Designing a minibinder against a MalT-like TPR protein

The target was a MalT-like TPR region domain-containing protein from Pseudomonadota, and the sequence used may represent just one domain of it. Its binding site was mostly helical and offered three kinds of chemistry: a cluster of histidines, a patch of acidic side chains, and several aromatic rings.

The target's sequence: MQVVQHLRANAWTQAHDLVQREASAMANWLHGIVHIQEGDLEDAQYWYEQAGQHFRSRGTLAEELVRFEQALLPQADQAGRLA

The starting design, a minibinder of 76 residues: SPMSYEELRDAIKAQIRKVSSAEDPREPIEEALELAPVFLPQIVELARSGEDPQKVAVLRTKLYDLVQVIEMRLAQ

Co-folded model of the target and the binder:
């Protein structure tokens, strides 16, 4: 996932350019994470809400990226972790 | 009358807020569409005057977000 690679490289403007092209819950979540890295928590909260993700209970940026990557996994791979 | 980075950032964010939060977005969208072509030359002028490139990048992303929020509300 190239957006996640940019975020891990601290390249949030490049990540923003990519994520803004899609209007999905997963893209909205990454969009929120982009604004966390930018340091604009007001905008980050808006995009978390559009993604259906809970902004107040978020972890660190690194933890949010792990949560995002876990959400991309097939449901069968996640079954033990959800229990 | 050129705007400062902070004034321009806050003005764009205010438009994002109005368009995204309004129950009926028609009037906010019309206002935002009138202001967006004013915002772009202001960003360019800040870049030309030697403003911090990071700040210019922030303004560009806010303007793109405004457009995206308008498009999302028009699709509803």
């Amino acid at each position: 996932m190239q957006v996640v690679q940019h975020l891990r490289a601290n390249a949030w403007t490049q990540a923003h350019d990519l994520v803004q092209r899609e209007a999905s819950a997963m893209a909205n979540w990454l969009h929120g994470i982009v604004h966390i890295q930018e340091g604009d928590l007001e905008d980050a909260q808006y995009w978390y809400e559009q993604a259906g993700q809970h902004f107040r209970s978020r972890g660190t940026l690194a933890e949010e990226l792990v949560r995002f990557e876990q959400a991309l996994l097939p449901q069968a791979d996640q079954a033990g972790r959800l229990a | 009358s050129p705007m400062s980075y902070e004034e321009l950032r806050d003005a764009i964010k205010a438009q994002i807020r109005k368009v995204s939060s309004a129950e009926d977005p028609r009037e906010p969208i019309e206002e935002a569409l009138e202001l967006a072509p004013v915002f772009l030359p202001q960003i360019v002028e800040l870049a030309r005057s030697g403003e911090d490139p990071q700040k210019v990048a922030v303004l560009r992303t806010k303007l793109y977000d405004l457009v995206q929020v308008i498009e999302m509300r028009l699709a509803q």

On the target, the histidines were H16, H31 and H35, with Q20 nearby. E38, D40, E42 and D43 formed the acidic patch, and W12, Y46 and W47 supplied the rings. The binder met this surface with its first and third helices.

Each candidate carried one swap and was compared with the best design so far, the incumbent. Every effect came from comparing how predicted interfaces scored, so structures and outcomes alike were computed rather than measured.

1. We began in the binder's third helix with D65H, and predicted binding was far weaker. The aspartate had made hydrogen bonds to the target's H16, H31 and H35, despite lying near the like charge of the target's D43. With histidine there, the binder could not be placed reliably, leaving no new contacts to read. A carboxylate can accept several hydrogen bonds at once, and a histidine ring probably could not reproduce that arrangement. The starting design remained the incumbent.

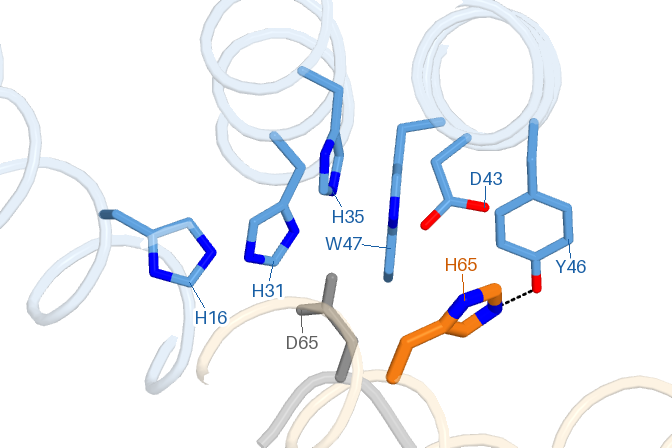
The D65H swap, with the old side chain in gray, the new one in orange, and target residues including H16, H31 and H35 in blue. Throughout, dashed lines are the polar contacts of just the one model drawn; only those that persist from model to model count as bonds in the text.

2. The swap I16L, in the first helix, was predicted to strengthen binding greatly. Isoleucine had made no consistent contact with the target, and leucine only grazed the target's D43, so the contacts did not explain a gain this large. Leucine generally suits a helix better than the beta-branched isoleucine, and it may have helped the binder's own helices settle. This candidate became the incumbent.

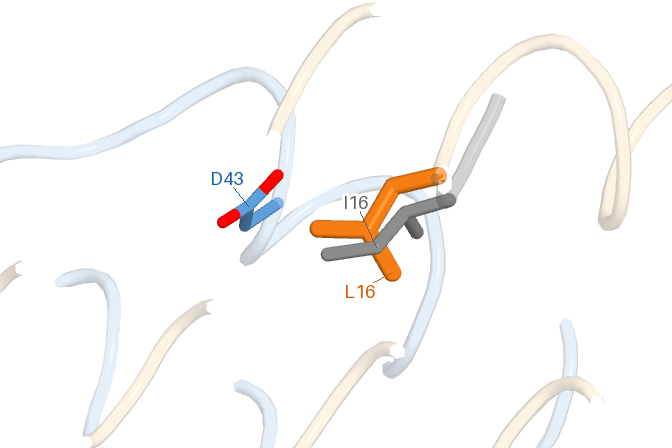
The I16L swap beside the target's D43.

3. With V58I, in the third helix, the modelled interaction was essentially unchanged. Valine had rested against the target's W12, and the larger isoleucine reached both W12 and E38. Elsewhere, the binder's R17 stopped packing against the target's E42, so a small gain and a small loss may have cancelled. Valine was kept.

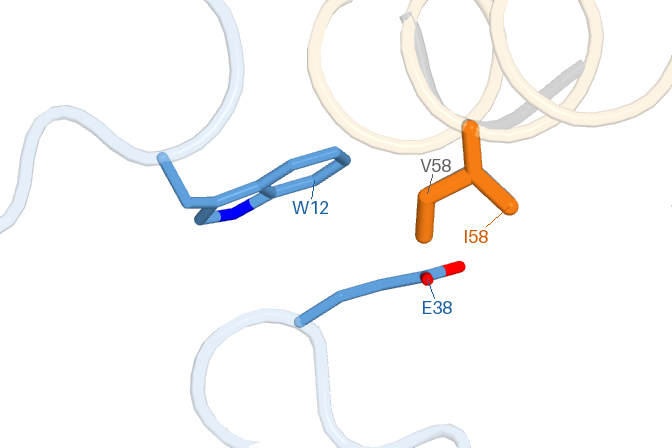
The V58I swap with the target's W12 and E38.

4. Back in the first helix, R17K was computed to be unfavorable. Arginine had both formed a salt bridge with the target's E42 and lain against it, whereas lysine made only the salt bridge. Since the charge was the same, the broad guanidinium group apparently offered useful surface as well. Arginine stayed.

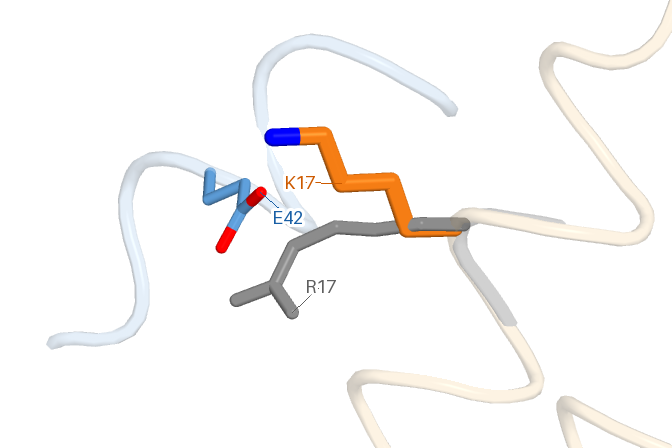
The R17K swap next to the target's E42.

5. The next candidate carried Q68Y in the third helix and was inferior by the score. Glutamine had touched the target's Q20 and W47, but tyrosine retained only W47. The binder's L16 gained packing with the target's Y46, and its D65 with W47, while its M72 lost the target's W47 and Q50. The bulky ring seemed to rearrange this part of the interface at a net cost, and the swap was dropped.

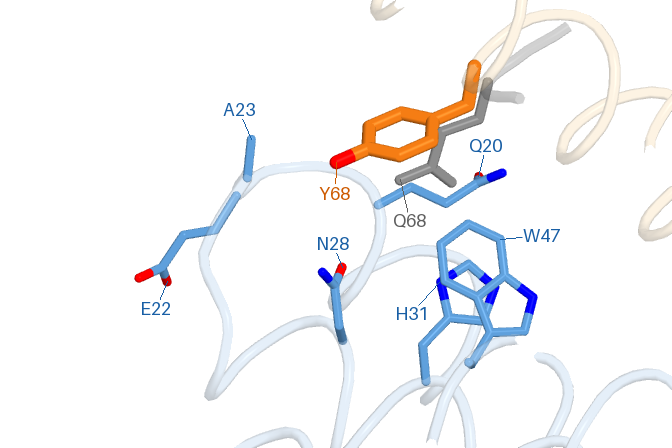
The Q68Y swap among target residues including Q20, H31 and W47.

6. When T61N was made in the third helix, the modelled interaction got much weaker. Threonine had nestled against the target's W12 and H16, and the asparagine variant gave no trustworthy arrangement of the complex. Asparagine is more polar and lacks threonine's methyl group, so it plausibly fitted those rings poorly. The incumbent stood.

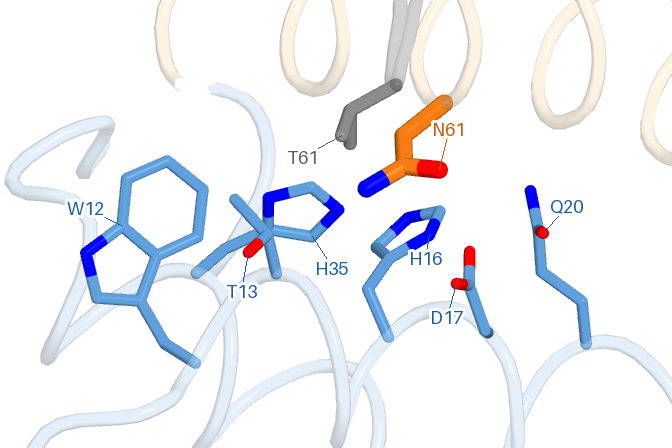
The T61N swap with nearby target residues, including W12 and H16.

7. The swap D65E was predicted to weaken binding sharply. No dependable binding geometry emerged, although glutamate preserved the negative charge. It is one methylene longer than aspartate, which suggested that the hydrogen bonds to the target's three histidines depended on exactly where the carboxylate sat. Aspartate was retained.

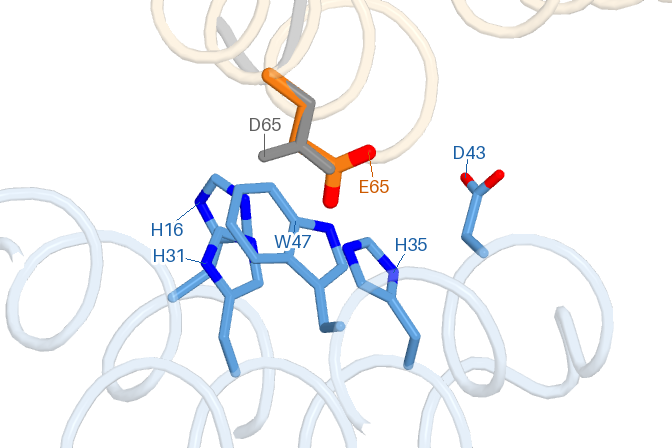
The D65E variant laid onto the earlier design's pose, with target residues including H16, H31 and H35.

8. For K62Q, in the third helix, predicted binding was much weaker. Lysine had formed salt bridges with the target's E38, D40 and D43, and with glutamine the binder's position became uncertain. A neutral amide can make hydrogen bonds but cannot offset a cluster of negative charges, which was the likely problem. The swap was set aside.

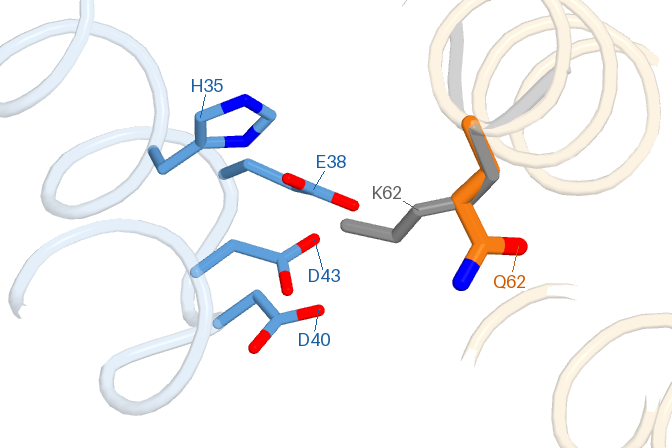
The K62Q variant overlaid on the earlier design's pose, with the target's H35, E38, D40 and D43.

9. Then came D65N, which was far inferior by the score. Asparagine is close to aspartate in size, and it removed the like charge near the target's D43, yet the complex could not be modelled with confidence. It also trades an accepting oxygen for a donating NH2 group. The target's histidines therefore seemed to need the carboxylate itself, and the incumbent was unchanged.

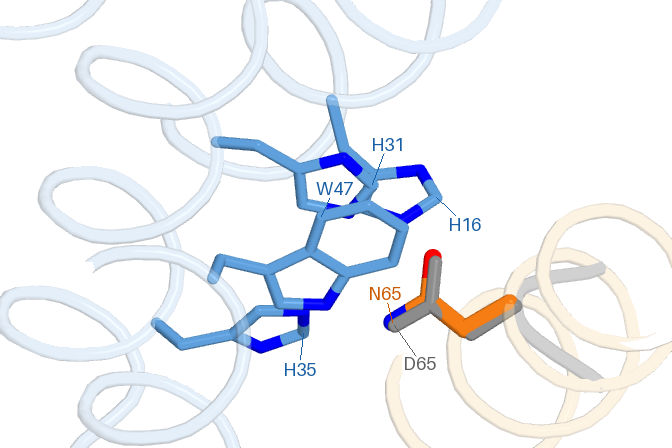
The D65N variant placed on the earlier design's pose, with the target's H16, H31, H35 and W47.

10. Toward the end of the third helix, M72L was predicted to weaken binding. Methionine had spanned the target's W47 and Q50, while leucine touched W47 alone. Both are hydrophobic, so the longer reach and flexibility of methionine may have made the difference. Methionine remained.

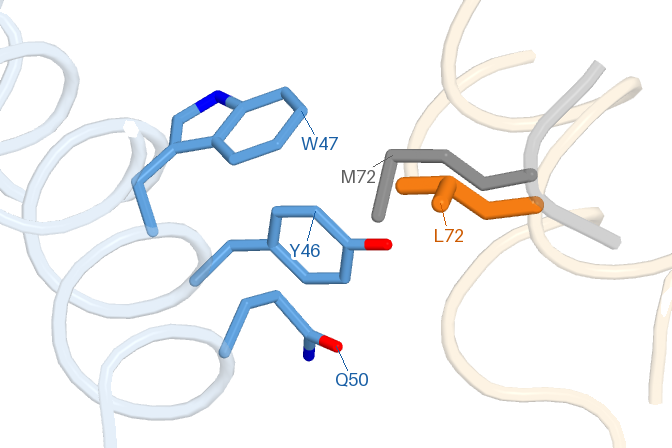
The M72L swap with the target's Y46, W47 and Q50.

11. In the first helix, K13Q was computed to be strongly unfavorable. The incumbent's lysine had paired with the target's D40, E42 and D43, and the glutamine variant had no well-defined placement. As at binder position 62, the acidic patch appeared to need a positive partner. Lysine was kept.

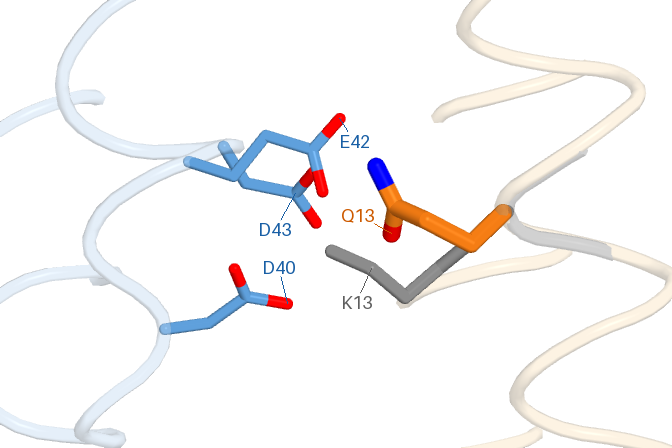
The K13Q variant superimposed on the earlier design's pose, with the target's D40, E42 and D43.

12. With Y64S, in the third helix, the modelled interaction got stronger. Tyrosine had leaned on the target's Q20, and serine made a hydrogen bond to it instead. A small hydroxyl side chain probably suited that polar amide better than a large ring did, enough to outweigh the lost contact between the binder's M72 and the target's Q50. This candidate, carrying both I16L and Y64S, became the incumbent.

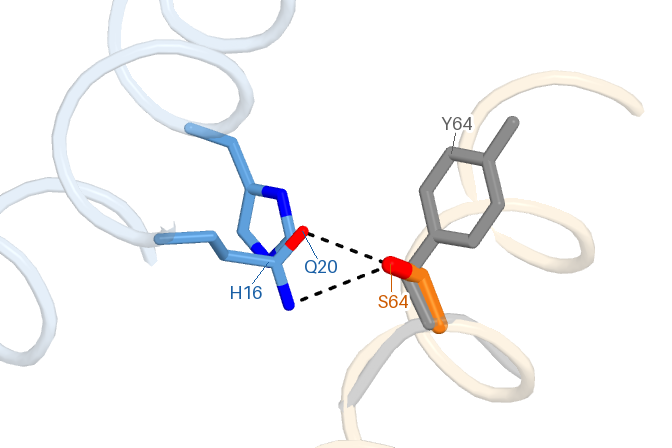
The Y64S swap beside the target's H16 and Q20.

13. On this new incumbent, D65E was tried again, and predicted binding was far weaker. The aspartate by then had hydrogen bonds to the target's Q20 as well as H16, H31 and H35, whereas glutamate again left the complex unresolved. Having a smaller neighbor at binder position 64 apparently did not make the extra length tolerable. Aspartate stayed.

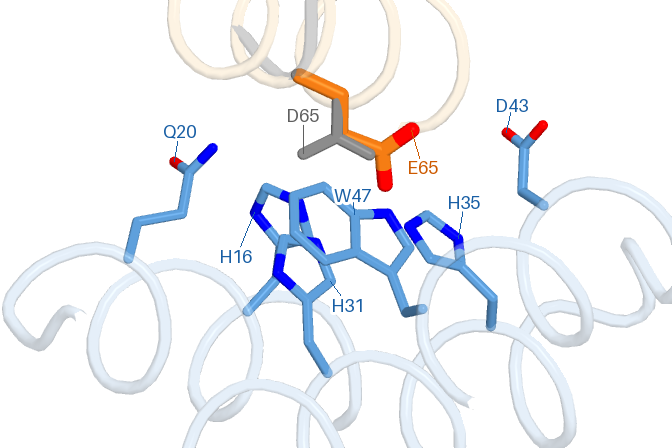
The D65E variant laid onto the earlier design's pose, with target residues including H16, Q20, H31 and H35.

14. The swap K62Q was also repeated on this background and was computed to be highly unfavorable. The incumbent still had its salt bridges to the target's E38, D40 and D43, and without the lysine no reliable binding mode appeared. The serine's hydrogen bond seemed unable to make up for the missing charge, so the incumbent held.

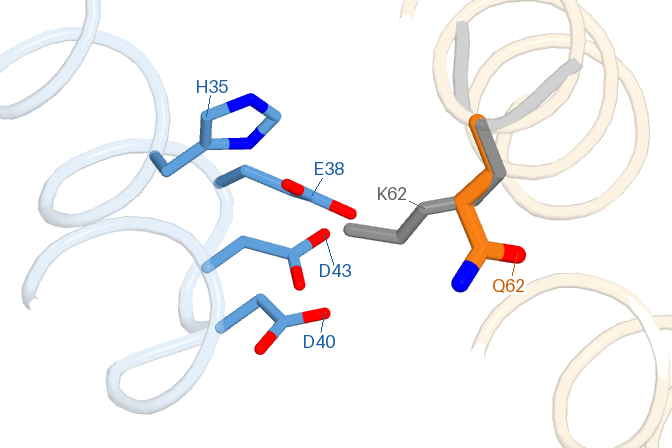
The K62Q variant set on the earlier design's pose, alongside the target's H35, E38, D40 and D43.

15. The candidate with V69M, in the third helix, was far inferior by the score. Methionine lay against the target's Y46 and W47 just as valine had, but the binder's Q68 lost its contact with W47. That alone hardly explained so large a drop. One possibility was that compact valine let the helix sit close to the rings, while the longer chain crowded them. Valine was retained.

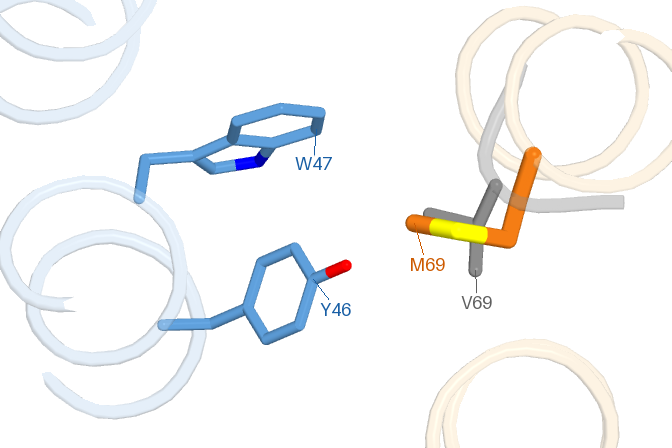
The V69M swap with the target's Y46 and W47.

16. With D65A, the modelled interaction got far weaker. Alanine's methyl group could make none of the aspartate's hydrogen bonds to the target's histidines or Q20, and the prediction did not settle on a credible complex. Any relief of repulsion from the target's D43 was presumably minor beside that loss. The swap was not carried forward.

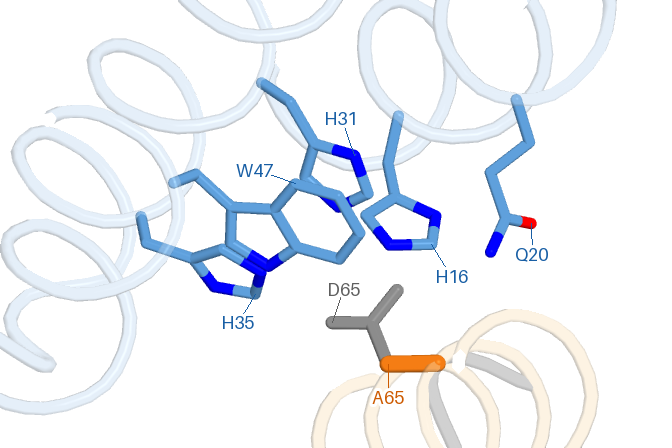
The D65A swap among the target's H16, Q20, H31, H35 and W47.

The best design overall was candidate 12, which differed from the start by I16L and Y64S. Its predicted binding was far stronger than the starting design's, and its interface was modelled with confidence.

Its sequence: SPMSYEELRDAIKAQLRKVSSAEDPREPIEEALELAPVFLPQIVELARSGEDPQKVAVLRTKLSDLVQVIEMRLAQ

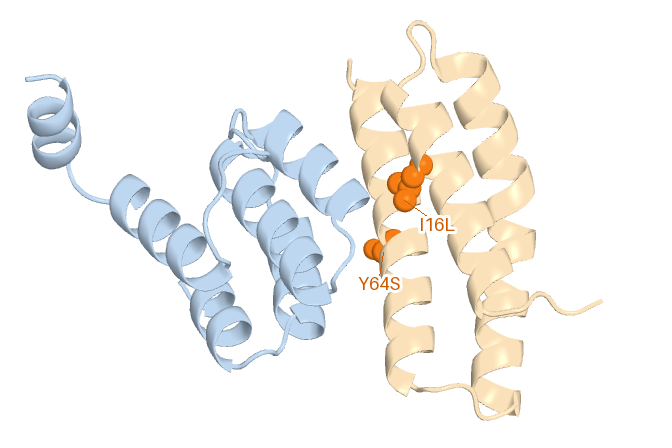
The whole final complex, with the target in pale blue, the binder in pale orange, and the side chains changed by I16L and Y64S as orange spheres.

So what did this target want from a binder? At the histidine cluster, the predictions favored aspartate at binder position 65, where histidine, glutamate, asparagine and alanine all fared far worse. Across from the acidic patch, they favored positive charge: lysine at binder positions 13 and 62, and arginine over lysine at 17. Against the aromatic rings, they favored compact, branched side chains, the binder's T61 and V69, together with the longer M72, while position 58 accepted valine or isoleucine. Facing the target's Q20, they preferred the binder's hydrogen-bonding S64 and Q68 to tyrosines. They also strongly preferred leucine to isoleucine at binder position 16, though it scarcely met the target. The changes to avoid, by these predictions, were altering the aspartate's length or charge, neutralizing either lysine, replacing the branched side chains at 61 and 69 with more polar or longer ones, and placing bulky rings beside the target's Q20.